# Recognition of AraC by a helical minibinder

The target was the DNA-binding transcriptional regulator AraC from Arachnia, in a sequence that may represent a single domain. Its binding site was largely helical, with alanine, leucine and phenylalanine side chains lying among charged arginines and glutamates.

Target sequence: MSLSAAQQAARLLAERPEHDWRLDELAALVHLSVSQLGRMFSRRFGRTPMRFLMYLRARLLATLLRETDLPIAEAMNKVGWRSRGHAARYFKAVFGVSPSNYRGSGYVTNDSVPSE

Starting sequence of the 73-residue minibinder: DHDTAPGETPEEKRERVAERERAIQAYLRAQLRLNELRAAAPGMGPEEFERRAAEIKAEFARPVDRYLSLEED

The predicted pose of the binder on its target:
């Protein structure tokens, strides 16, 4: 109630990052048009709602990779990514390494290469 | 690079970045707990699920606020 609409939208994304969010759905939940949401969100957070969501998914994926033995593809599905190629490219853009190499506190090896 | 605050030393920047990292890590761990609760939901009454979910959400509300405040320009 005391939060701005941009903060409320960010909380909705943060609570369910795996949900297949659409901008019109998010805007409706915070009682804004899509253009109003985009403008207010970018002013508050310096990025679009969808880029904010993708960053959260990348961070959640990184946590899953280090704290579980889930296969890479399964971990990507759990955070809401449907395209494994897109997910891997975005993750590398954020972390500088592939998801397999990032798993590295458990020692990245040749055995970590996914079959795809 | 526009990420450094005016007058900020490299050490101060490293500390600010570390604080932001701690906040998002707390949020991420709470989010994993919520995902585990959702996976257990079929064996749980709806009132018990909602109670546990609300507790987890309350625990990460503060880390989410902390992270979001540190992401401001």
């Amino acid at each position: 109630m005391s939060l701005s609409a941009a903060q409320q939208a960010a909380r909705l994304l943060a609570e369910r990052p795996e949900h297949d969010w659409r901008l019109d759905e998010l805007a409706a939940l915070v009682h804004l048009s899509v253009s109003q949401l985009g403008r207010m969100f970018s002013r508050r957070f310096g990025r679009t709602p969808m880029r904010f969501l993708m960053y959260l998914r990348a961070r959640l994926l990184a946590t899953l990779l280090r704290e579980t033995d889930l296969p890479i593809a399964e971990a990507m599905n759990k955070v809401g990514w449907r395209s494994r190629g897109h997910a891997a490219r975005y993750f590398k853009a954020v972390f500088g390494v592939s998801p397999s190499n990032y798993r590295g506190s458990g020692y990245v090896t040749n055995d970590s290469v996914p079959s795809e | 690079d526009h990420d450094t605050a005016p007058g900020e030393t490299p050490e101060e920047k490293r500390e600010r970045v570390a604080e932001r990292e701690r906040a998002i890590q707390a949020y991420l761990r709470a989010q994993l707990r919520l995902n585990e609760l959702r996976a257990a939901a079929p064996g749980m009454g709806p009132e018990e699920f909602e109670r546990r979910a609300a507790e987890i959400k309350a625990e990460f509300a503060r880390p989410v606020d902390r992270y979001l405040s540190l992401e401001e320009d």

All structures and changes in binding described here were computed, and none was checked by experiment. Each candidate carried a mutation made in the reference, meaning the best design up to that point, and was compared with it. The starting design served as the first reference.

## The first helix beside target Ala14

In silico, Tyr27→Phe lowered affinity for the target. In the binder's first helix, Tyr27 had rested against target Ala14 and formed a hydrogen bond to its backbone. The phenylalanine candidate could not be placed on the target with confidence. Because phenylalanine retains the ring and lacks only the hydroxyl, the comparison suggested that the hydrogen bond helped to locate this helix.

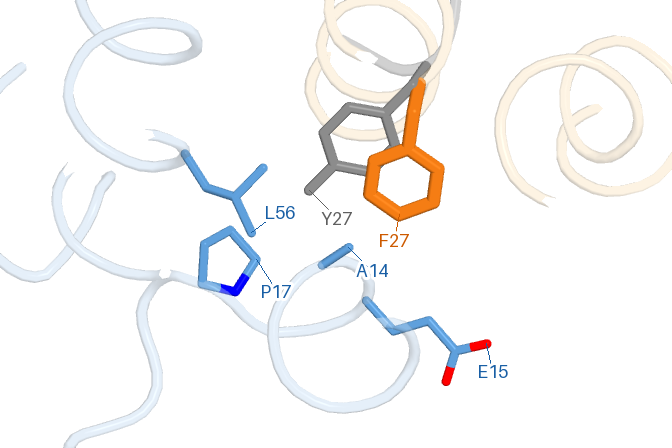
Binder Tyr27→Phe, with the old side chain in gray, the new one in orange, and target Ala14, Glu15, Pro17 and Leu56 in blue. Dashes in these pictures mark polar contacts in a single prediction; a bond that most other predictions lack is treated as absent in the text.

The next candidate carried Tyr27→Asn, and its predicted affinity worsened. No dependable model of the complex emerged. Asparagine can donate a hydrogen bond, but it is much shorter than tyrosine and probably could neither reach the backbone of target Ala14 nor cover its side chain. The position appeared to need both the reach of the ring and its polar tip, and Tyr27 stayed.

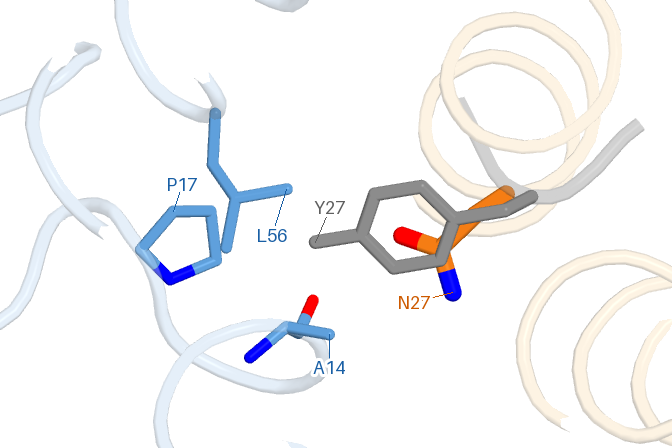
Binder Tyr27→Asn, shown with target Ala14, Pro17 and Leu56.

## The second helix near target Arg11 and Phe45

With Asp65→Tyr in place, modelled binding was weaker than for the reference. Asp65, in the binder's second helix, had formed a salt bridge with target Arg11, whereas the candidate's bound arrangement was uncertain. Exchanging a small carboxylate for a large neutral ring removed the charge pairing, a likely source of the loss, although added bulk may also have contributed.

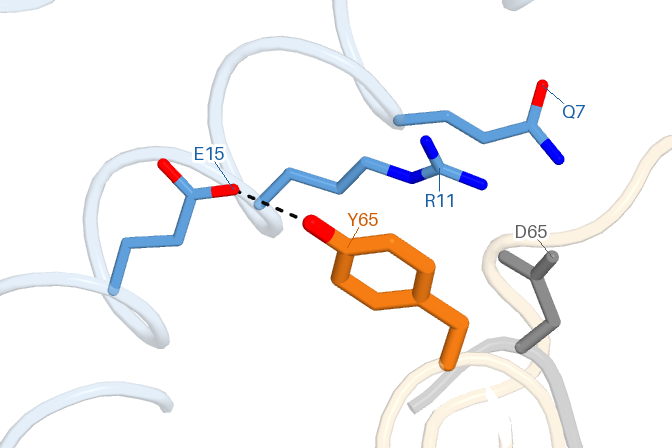
Binder Asp65→Tyr, shown with target Gln7, Arg11 and Glu15.

By computation, Leu68→Trp reduced affinity. Binder Leu68, about a turn further along the second helix, had nestled against target Ala10, Phe45 and Phe52. Tryptophan is also hydrophobic, yet it yielded no trustworthy placement of the binder. Its broad, rigid indole may have been too large for a patch that accommodated leucine. The starting design remained the reference.

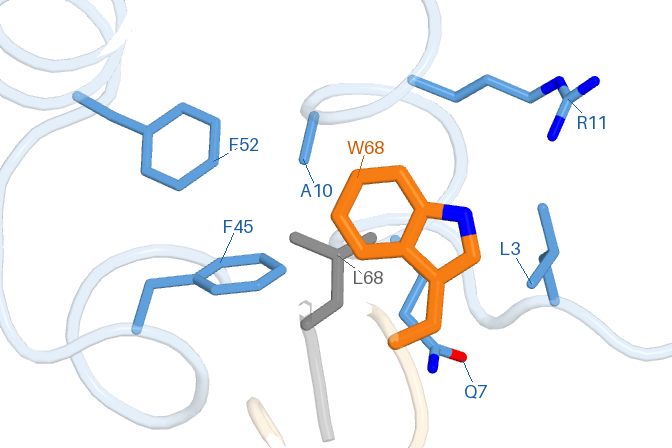
Binder Leu68→Trp, shown with target Leu3, Gln7, Ala10, Arg11, Phe45 and Phe52.

## The first helix against target Arg59 and Leu60

Ile24→Met came next, and predicted affinity improved greatly. In the binder's first helix, isoleucine had lain against target Arg59; methionine kept that contact and also reached target Leu56. Its longer, unbranched side chain probably conformed better to the nonpolar surface offered by the leucine and the arginine's hydrocarbon stem.

Other contacts shifted too. Binder Tyr27 now met target Leu56, and binder Lys57 settled against target Glu15 in a salt bridge, while binder Leu68 lost touch with target Ala10. The benefit may therefore have involved an adjustment of the wider interface. The Met24 candidate became the reference.

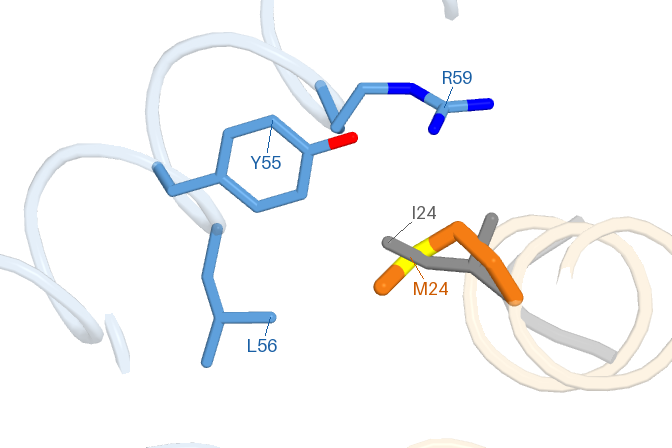
Binder Ile24→Met, shown with target Tyr55, Leu56 and Arg59.

With Leu28→Tyr in place, computed binding was far weaker than for the new reference. Binder Leu28, a turn beyond Met24, had pressed against target Arg59 and Leu60. The tyrosine candidate gave no reliable complex. A plausible reading was that this close hydrophobic contact had little room for an aromatic ring or no partner for a buried hydroxyl.

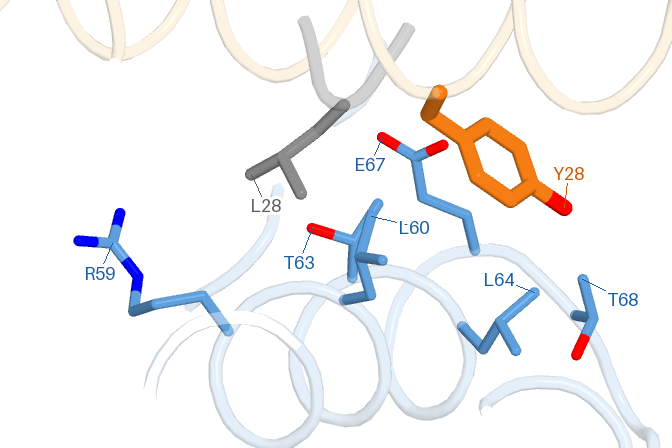
Binder Leu28→Tyr, shown with target Arg59, Leu60, Thr63, Leu64, Glu67 and Thr68.

## The second helix opposite target Glu15

In silico, Lys57→Tyr lowered affinity sharply. In the reference, this lysine of the binder's second helix lay along target Glu15 and paired with its negative charge. Tyrosine offered neither the positive charge nor the flexibility, and the candidate's position on the target was left unresolved.

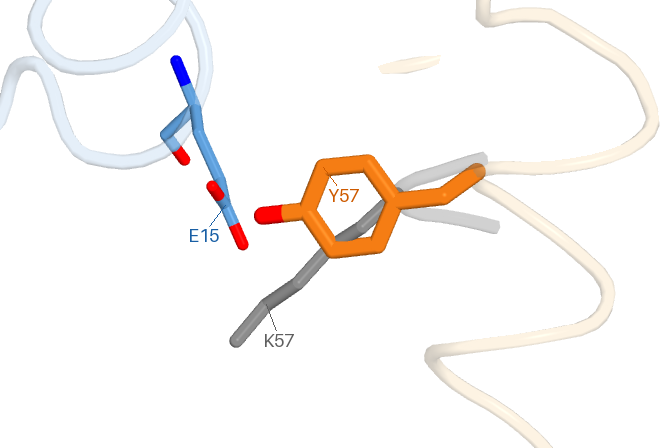
Binder Lys57→Tyr, laid onto the reference's pose and shown with target Glu15.

The same position then received Lys57→His, and predicted affinity was roughly maintained. Histidine only grazed target Glu15 and did not preserve the salt bridge. That bridge thus seemed dispensable, and its loss alone was unlikely to account for the tyrosine result. With no clear gain, the reference kept Lys57.

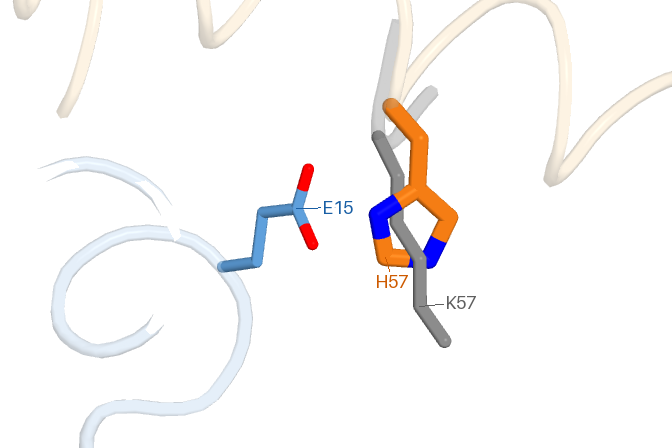
Binder Lys57→His, shown with target Glu15.

With Lys57→Asn in place, binding was expected to be far weaker than for the reference. The lysine's pairing with target Glu15 was forfeited, and no convincing bound structure was obtained. The contacts did not explain why histidine was tolerated when both the smaller asparagine and the larger tyrosine were not.

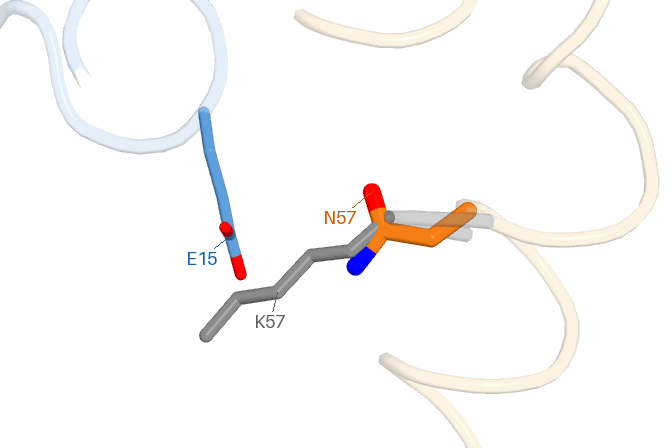
Binder Lys57→Asn, superposed on the reference's pose beside target Glu15.

## Around the target's charged Arg59, Glu15 and Glu18

In the calculations, Glu21→Gln lowered affinity by a wide margin. Glu21, in the binder's first helix, had formed a salt bridge with target Arg59. Glutamine, similar in size but neutral, instead hydrogen-bonded to the backbone of target Asn110. Binder Leu68 regained target Ala10, but binder Tyr27 parted from target Leu56 and binder Lys57 from target Glu15. So large a penalty for so modest a change of shape implied that the negative charge mattered.

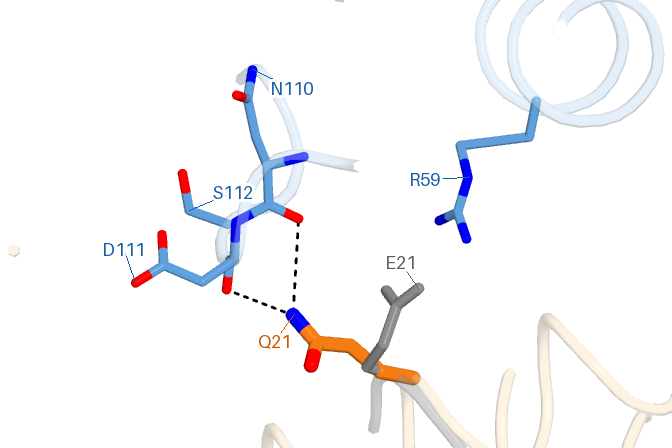
Binder Glu21→Gln, shown with target Arg59, Asn110, Asp111 and Ser112.

Phe60→Asp followed, and predicted affinity worsened severely. Phe60, in the binder's second helix, had leaned on target Glu15. The aspartate candidate could not be seated reliably. It gave up the ring's broad surface and would have brought a carboxylate close to the target's own, so lost packing and charge repulsion were both plausible causes.

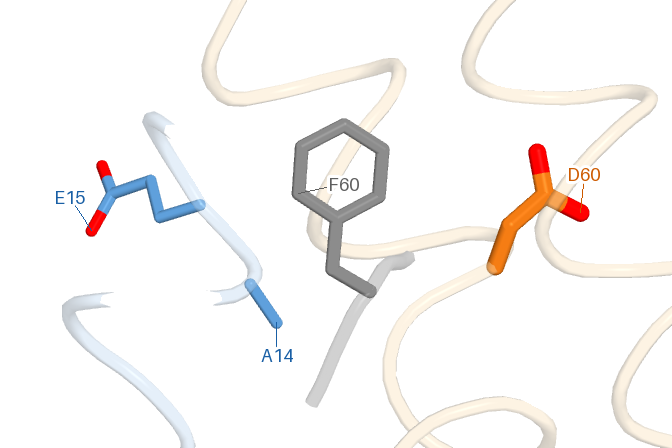
Binder Phe60→Asp, laid onto the reference's pose with target Ala14 and Glu15.

With Gln25→Leu in place, modelled binding was far weaker than for the reference. Gln25, in the binder's first helix, had made only glancing contact with target Arg59, yet the leucine candidate had no well-defined binding mode. That slight contact did not account for the size of the loss.

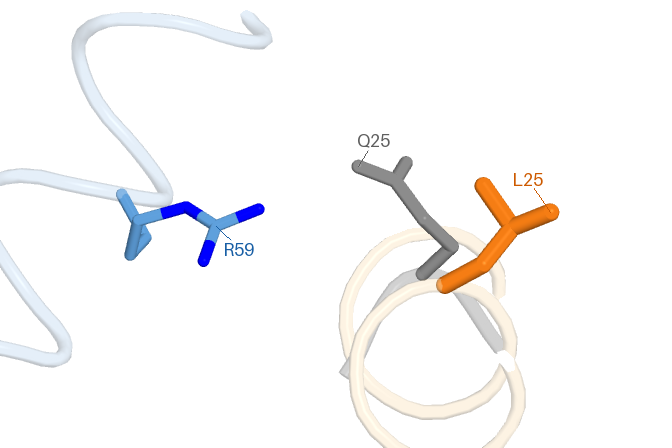
Binder Gln25→Leu, superposed on the reference's pose beside target Arg59.

In silico, Arg38→Ile cut affinity steeply. In the Met24 reference, Arg38 of the binder's first helix formed a salt bridge with target Glu18. Isoleucine is uncharged, and its branching near the backbone suits a helix less well than arginine does. Either property could have mattered, but the candidate's complex was too uncertain to distinguish them. The reference was unchanged.

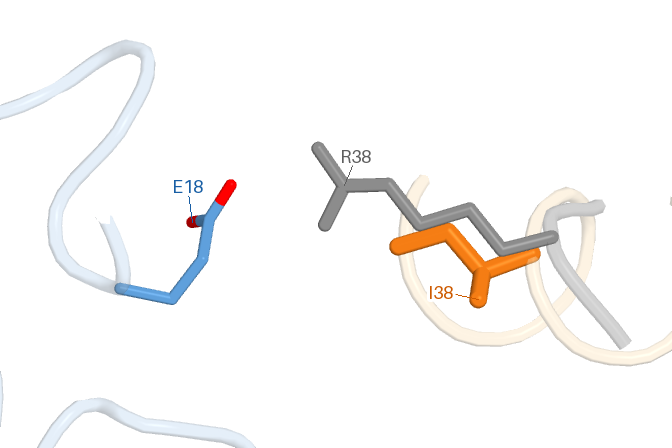
Binder Arg38→Ile, laid onto the reference's pose with target Glu18.

The next candidate carried Phe60→Arg, and its predicted affinity improved. Like the phenylalanine, binder Arg60 lay against target Glu15, but it also donated a hydrogen bond to that residue's backbone. Arginine combines a long stem for packing with a positive, hydrogen-bonding tip, which probably suited this acidic neighbour in a way that aspartate had not, although no salt bridge was seen.

Elsewhere, binder Leu68 gained contact with target Ala10 and Arg11. Binder Tyr27 drew away from target Leu56, and binder Gln31 lost its hydrogen bonds to the backbone of target Ala14 and Glu15. Arg60 joined Met24 in the reference.

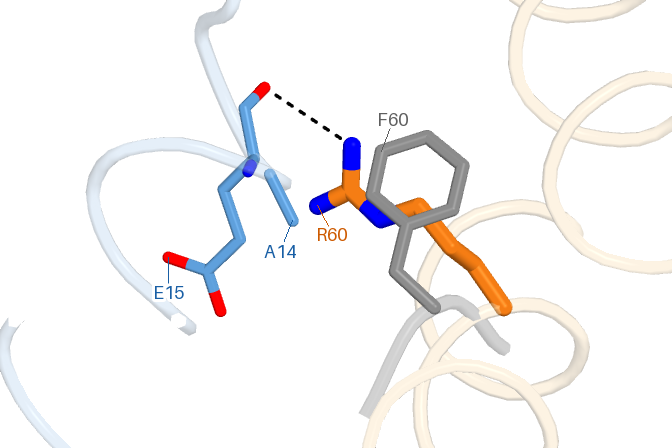
Binder Phe60→Arg, shown with target Ala14 and Glu15.

## The terminal loop at target Arg44

With Glu71→Tyr in place, computed binding was stronger than for the reference. Glu71, in the loop following the binder's second helix, had touched target Phe45, formed a salt bridge with target Arg47 and hydrogen-bonded through its own backbone to target Arg44. Tyrosine surrendered the salt bridge and kept the rest. No new contact explained the gain, although an aromatic ring may have made a better neighbour for target Phe45. Tyr71 was carried forward.

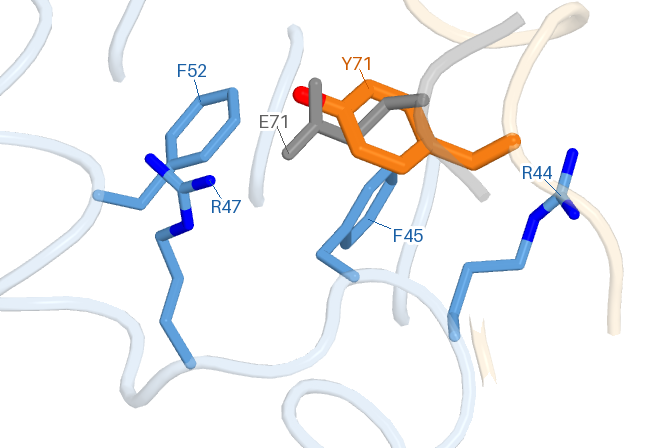
Binder Glu71→Tyr, shown with target Arg44, Phe45, Arg47 and Phe52.

By computation, Glu72→Pro raised affinity. Binder Glu72 had formed a salt bridge with target Arg44 in the starting design, but in the current reference it merely brushed target Arg43 and Arg44. Proline accepted a hydrogen bond from target Arg44 through its backbone. Its ring restricts backbone rotation and may have held the loop in a shape suited to that interaction. This candidate became the reference.

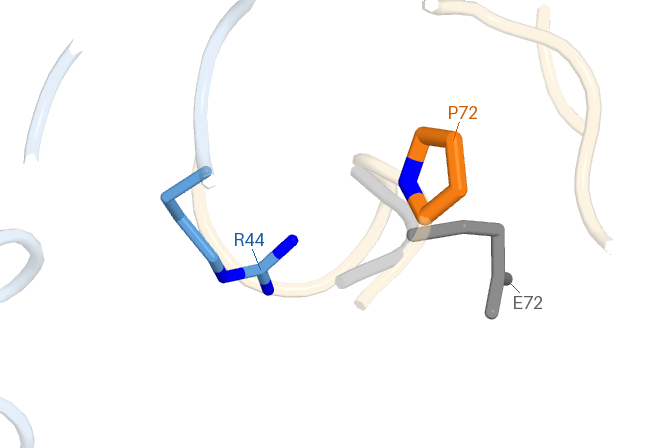
Binder Glu72→Pro, shown with target Arg44.

## The first helix near target Glu18

Arg38→Met was introduced, and predicted affinity stayed about the same. By this stage binder Arg38 scarcely reached target Glu18, and methionine made no lasting contact with the target. Binder His2 also lost its packing against target Gly46. The contrast with isoleucine might have reflected methionine's greater ease in a helix, or the fact that this reference had no salt bridge there to lose. Arg38 was retained.

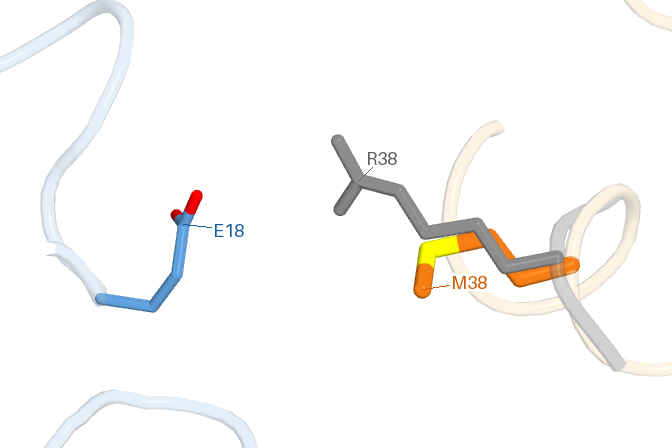
Binder Arg38→Met, shown with target Glu18.

## The interface as a whole

The best design carried Ile24→Met/Phe60→Arg/Glu71→Tyr/Glu72→Pro. It was predicted to bind far better than the starting design, and its interface was modelled with confidence.

Final sequence: DHDTAPGETPEEKRERVAERERAMQAYLRAQLRLNELRAAAPGMGPEEFERRAAEIKAERARPVDRYLSLYPD

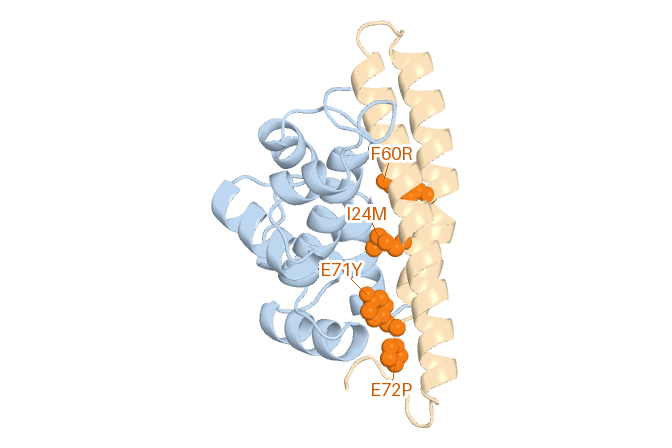
The whole final complex, with the target in pale blue, the binder in pale orange and the side chains that differ from the start as orange spheres.

Along the binder's first helix, the predictions favored flexible methionine at position 24 and leucine at 28, which together covered target Arg59 and Leu60. They also favored a negative charge at binder position 21 to pair with target Arg59, and tyrosine at 27 to reach the backbone of target Ala14.

On the second helix, they favored a long hydrogen-bond donor, Arg60, at target Glu15; an acid, Asp65, opposite target Arg11; and a medium-sized hydrophobe, Leu68, against target Ala10, Arg11 and Phe45. In the binder's terminal loop, aromatic Tyr71 and rigid Pro72 were preferred to glutamates, with the backbone engaging target Arg44.

The predictions argued against larger aromatic residues at binder positions 28, 65 and 68, an acid at 60, and removal of the charge at 21 or the hydroxyl at 27. They also disfavored leucine at 25, isoleucine at 38, and tyrosine or asparagine at 57, positions at which direct contacts with the target were an incomplete guide to what the binder could tolerate.